# A nanobody against a mixed acidic and nonpolar site on a Vogesella hydrogenase

A surface that mixes carboxylates with hydrocarbon poses a double problem: nonpolar groups favor burial, while charged groups give up their water at a cost. The site on this Vogesella hydrogenase was such a surface, with acidic and hydrophobic side chains interspersed across helices and loops. All structures and outcomes described here were computed, and none was measured.

Target sequence: MQSYIPTFDSVALRLDALGYSQTDAAKLDALAAEHPQLVLMLNADPHQHPEVADNAIIVPEVLKSLPGATPHVCWADPAASRTLASRFGVLKYPALVFLRGGQYTGVIVGLMDWPDVVHRFAELLAAPSRRPPSVGIPVTSPTSGACQ

Starting nanobody: QVQLVESGGGLVQPGGSLRLSCAASGFPFKFYAMNWVRQPPGKGLEWVSGIRGFFGVTTYADSVEGRFTIIRDNDKKMVYLQMTSLKTEDTAVYYCAKDKGISRWRFGNLSALTSEGQGTQVTVSS

Numbering is sequential along each chain and follows no antibody scheme. Each variant was made from the working design, the best one up to that point.

## F54L

Binder F54 lay against target D54, I57 and I58. Leucine was predicted to boost binding and entered the working design. It touched the same residues, while binder T59 lost contact with target M1. The smaller side chain may have fitted the helix more comfortably.

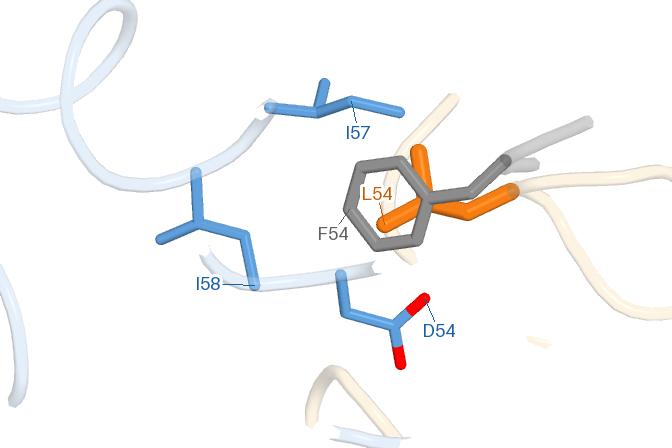
F54L beside target D54, I57 and I58, with the old side chain gray, the new one orange and target residues blue. Each close-up shows one of several predicted models, with close polar atoms joined by dashes; the description keeps to bonds found in a majority of the models.

## F55Y

Binder F55 rested on target P6, A53 and I57. With tyrosine, the modelled interface deteriorated, so phenylalanine stayed. Y55 kept those contacts and added a hydrogen bond to the target A53 backbone, which perhaps failed to repay the cost of desolvating a hydroxyl.

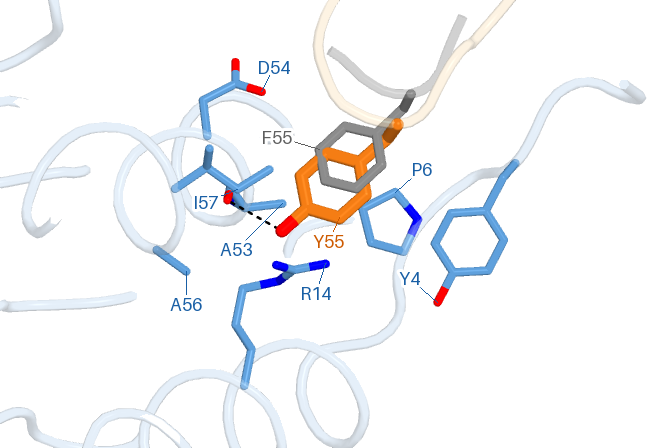
F55Y among target residues including P6, A53 and I57.

## F55Y/S111D

The same mutation was paired with a change at binder S111, which had no stable target contact. The pair was predicted to diminish binding and was dropped. Y55 made the same contacts as before, and D111 found no partner, apparently offering no rescue.

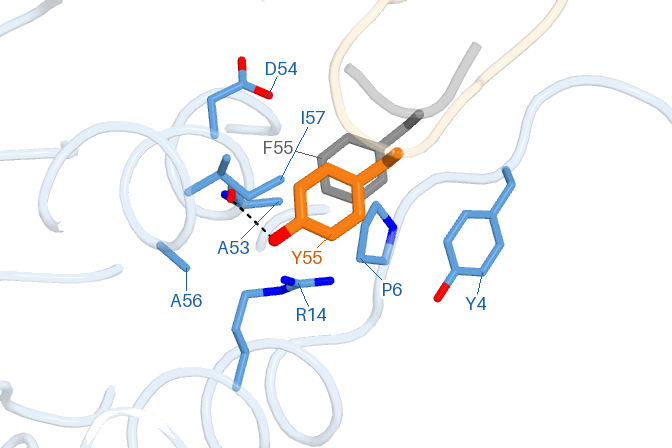
The F55Y mutation of this pair, near target P6, A53 and I57.

## P28K

Binder P28 touched target W114. Lysine was predicted to be advantageous and was carried forward. K28 also lay against W114, while binder L54 lost target I58. A flexible, cationic chain may suit the indole ring, though the contacts alone did not explain the gain.

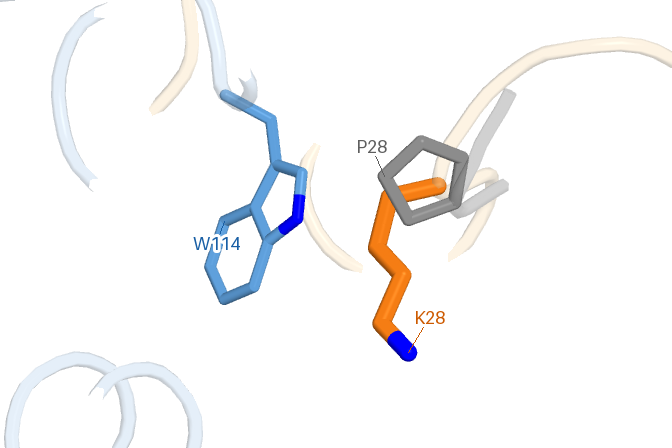
P28K beside target W114.

## I102Y

Binder I102 contacted target I58 and W114, and its backbone hydrogen-bonded to that of target M112. Tyrosine was predicted to be severely damaging and was rejected. The complex could not be modelled reliably; possibly the ring was too large for the space.

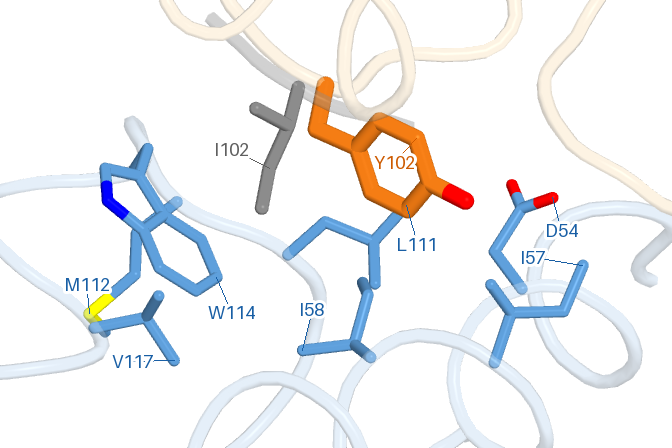
I102Y with target residues including I58, M112 and W114.

## K28N/G101R

Binder K28 lay on target W114, and binder G101 only grazed target M112 and D113. The pair was predicted to be tolerated without benefit, leaving the working design unchanged. N28 still met W114, and R101 reached M112. Two neutral mutations could not be distinguished from two that cancelled.

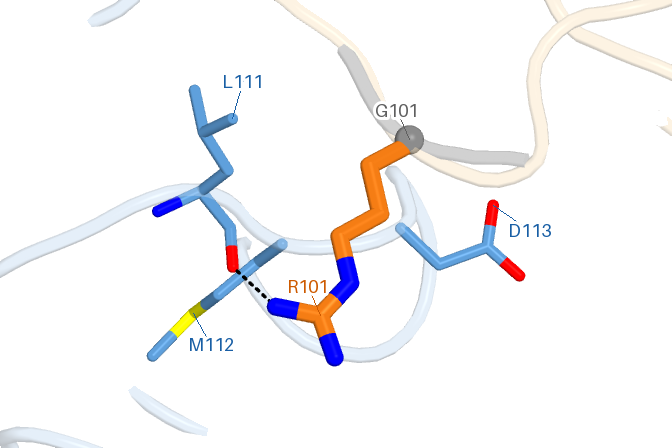
G101R beside target L111, M112 and D113.

## R104I

Binder R104 leaned on target L111. Isoleucine was predicted to diminish binding sharply, and arginine was retained. No dependable pose emerged, so the cause remained uncertain, but a short, branched side chain may have lacked the necessary reach or charge.

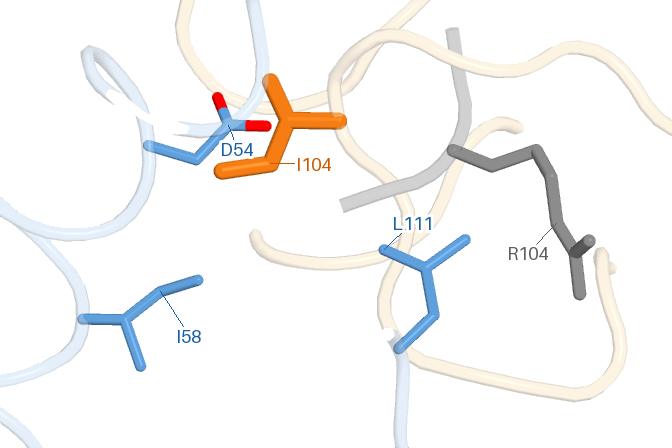
R104I laid onto the earlier design's pose, near target D54, I58 and L111.

## L54F

Binder L54, now touching target D54 and I57, was returned to phenylalanine. The modelled interface deteriorated, and leucine stayed. F54 regained target I58, but binder F31 lost that residue and binder F55 lost target D54. The larger ring seemed to compete with its neighbors.

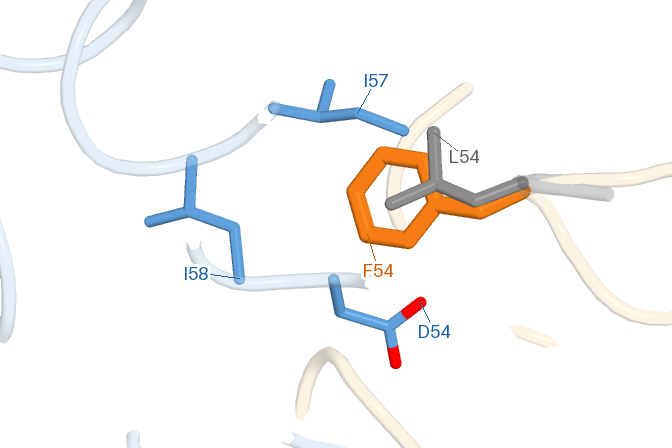
L54F against target D54, I57 and I58.

## F31S

Binder F31 spanned target I58, E61 and W114. Serine was predicted to be highly damaging and was discarded. The variant had no trustworthy placement on the target, plausibly because a small polar group could not replace a ring that bridged two helices.

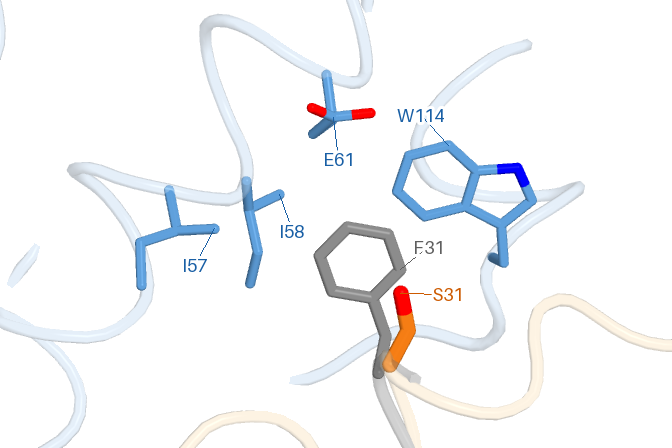
F31S superimposed on the earlier design's pose, with target I57, I58, E61 and W114.

## T58P

Binder T58 made only glancing contact with target M1 and Q2. The modelled interface deteriorated greatly with proline, which was not kept. P58 met target Y4, binder Y32 gained packing against target D113, and binder L54 reached target I58. These additions did not explain the loss; proline may have strained the nanobody backbone.

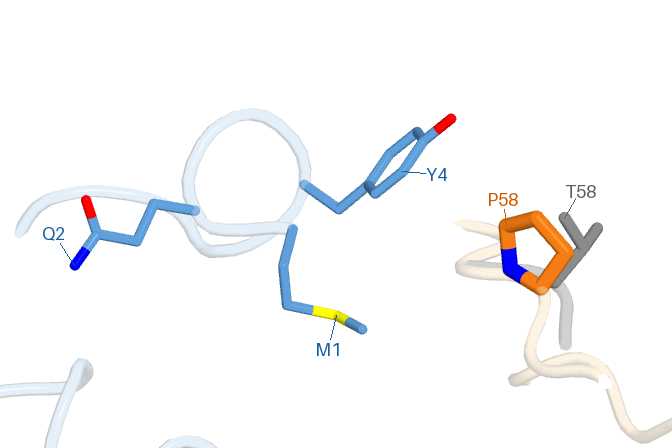
T58P near target M1, Q2 and Y4.

## R52N

Binder R52 formed a salt bridge with target D54. Asparagine was predicted to diminish binding steeply, so arginine remained. N52 had no lasting contact, binder Y32 lost its packing on target W114, and binder I102 lost target I58 and the backbone bond to target M112. Despite some new contacts elsewhere, this suggested that the salt bridge had held neighboring loops in register.

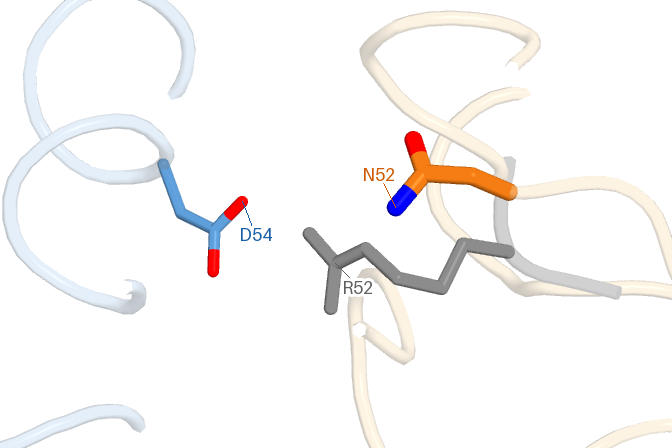
R52N opposite target D54.

## K30R/G101V

In the working design, binder K30 scarcely reached target E61, and binder G101 skimmed target M112 and D113. The modelled interface improved, and both mutations were adopted. R30 formed a salt bridge with E61, while V101 settled against target L111 and M112. Firmer charge pairing, added nonpolar burial or both could have been responsible.

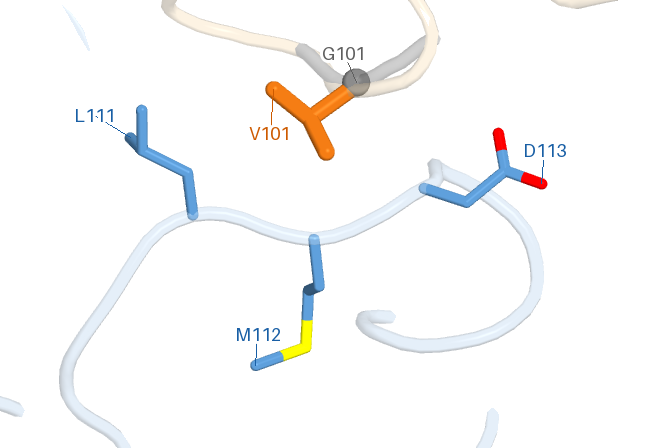
G101V beside target L111, M112 and D113.

## W105H

Binder W105 covered target I5, P50, E51 and D54, with hydrogen bonds to D54 and the P50 backbone. Histidine was predicted to be damaging and was set aside. It touched only P50 and E51, hydrogen-bonding to the latter. The smaller ring probably could not match the indole's combination of area and bonding geometry.

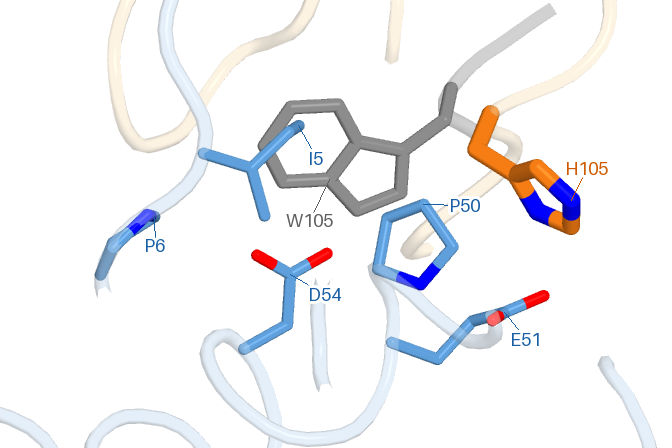
W105H among target I5, P6, P50, E51 and D54.

## V101L

Binder V101 sat against target L111 and M112. Leucine left predicted binding about the same, and valine was kept. L101 met the same two residues, suggesting room for an extra carbon but no reward for it.

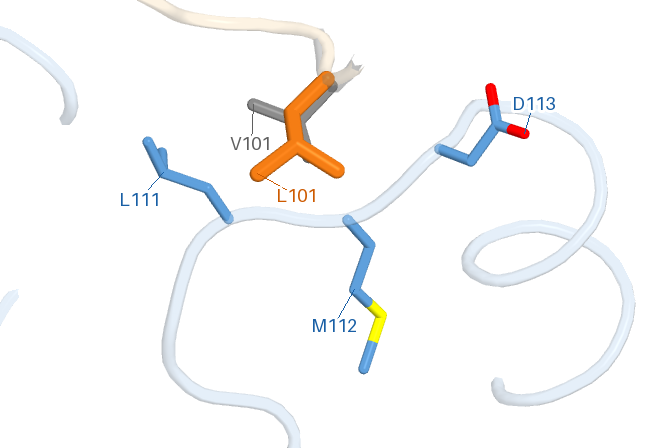
V101L next to target L111, M112 and D113.

## K28W

Binder K28 contacted target W114. With tryptophan the modelled interface deteriorated markedly, and lysine stayed. W28 still touched W114, but binder V101 and R104 lost target L111, which binder S103 picked up, and binder L54 gained target I58. The bulky ring may have shifted how the whole nanobody sat.

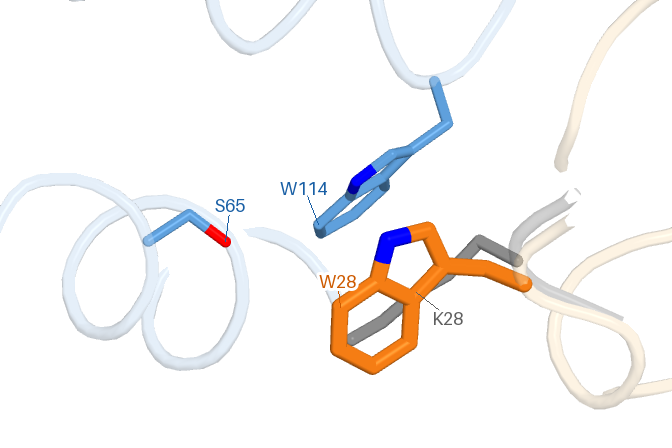
K28W near target S65 and W114.

## W105K

Binder W105, hydrogen-bonded to target D54 and the target P50 backbone, became lysine. This was predicted to be strongly damaging, and tryptophan remained. K105 touched target P50, formed a salt bridge with E51 and bonded to the Q48 backbone, but lost I5, D54 and both original hydrogen bonds. Complementary charge was apparently a poor substitute for the indole's fit.

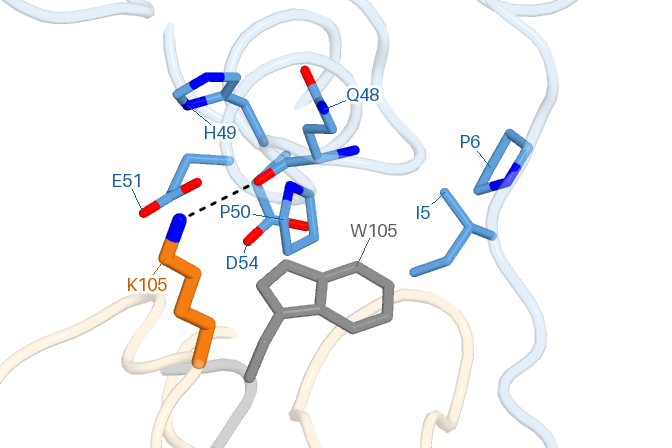
W105K with target residues including Q48, P50, E51 and D54.

## V101S/S103G

Binder V101 touched target L111 and M112, and binder S103 lay against target D54. Together the mutations were predicted to diminish binding, and neither was kept. S101 held no stable contact, while G103 merely brushed target E51, D54 and L111. Lost packing at either position, or a looser loop, could have accounted for the decline.

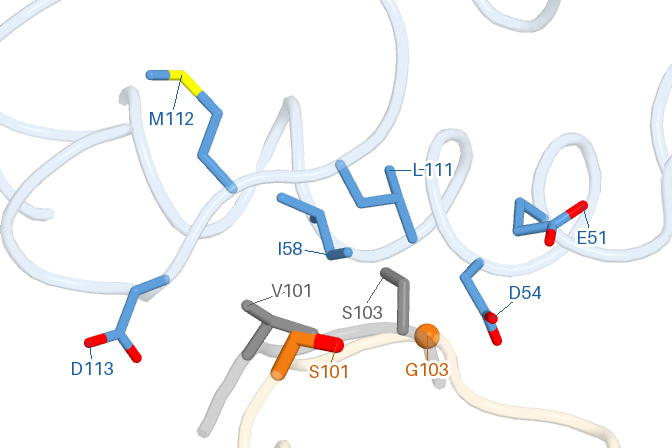
V101S/S103G near target residues including D54, L111 and M112.

## F55R/V101L

Binder F55 covered target P6, A53 and I57, while binder V101 met target L111 and M112. The modelled interface deteriorated severely, and the variant was dropped. R55 retained only P6, whereas L101 kept both partners. Since V101L alone had been tolerated, the likely cause was arginine's charge on a nonpolar patch.

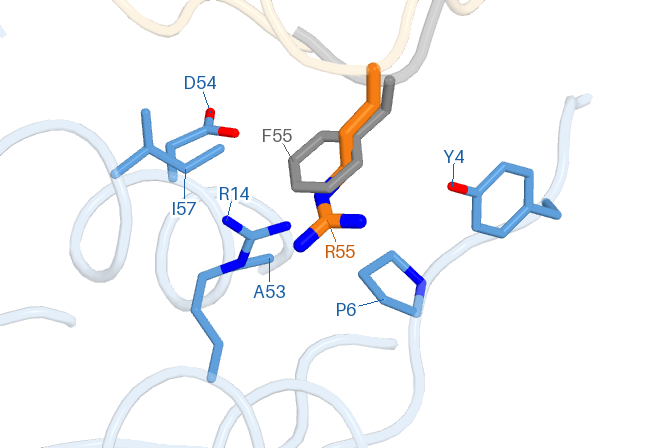
F55R among target residues including P6, R14, A53 and I57.

## What the predictions favored

The best design carried P28K/K30R/F54L/G101V. Its interface was modelled with confidence, and it was predicted to bind far better than the starting nanobody.

Final sequence: QVQLVESGGGLVQPGGSLRLSCAASGFKFRFYAMNWVRQPPGKGLEWVSGIRGLFGVTTYADSVEGRFTIIRDNDKKMVYLQMTSLKTEDTAVYYCAKDKVISRWRFGNLSALTSEGQGTQVTVSS

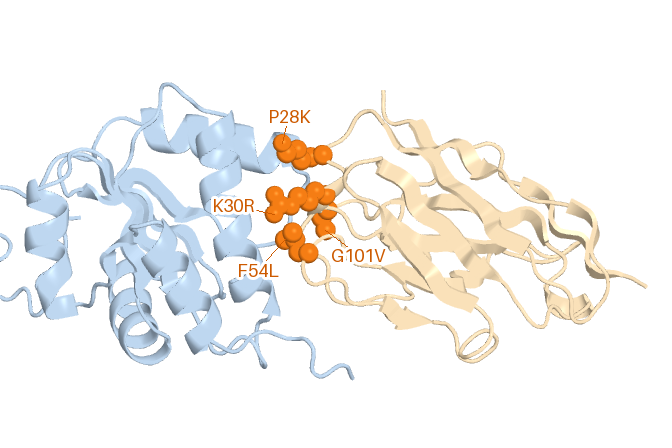
The final complex, with the target pale blue, the binder pale orange and side chains that differ from the start as orange spheres.

The predictions favored hydrophobic side chains of matched size: binder F31 and I102 against target I58 and W114, binder F55 over target P6, A53 and I57, and leucine rather than phenylalanine at binder position 54. Valine and leucine served about equally at binder position 101, beside target L111 and M112.

The favored partners for target D54 were the charge of binder R52 and the indole of binder W105. The best model also placed binder R104 against target L111, binder K28 against target W114, and binder R30 against target E61, although R30 was never tested apart from V101.

The predictions disfavored smaller replacements for binder F31, R52, R104 or W105, bulky rings at positions 28 and 102, polar groups at 55, proline at 58, and trimming 101 and 103 together. A new hydrogen bond or salt bridge did not by itself improve predicted binding, least of all when it cost an established nonpolar contact.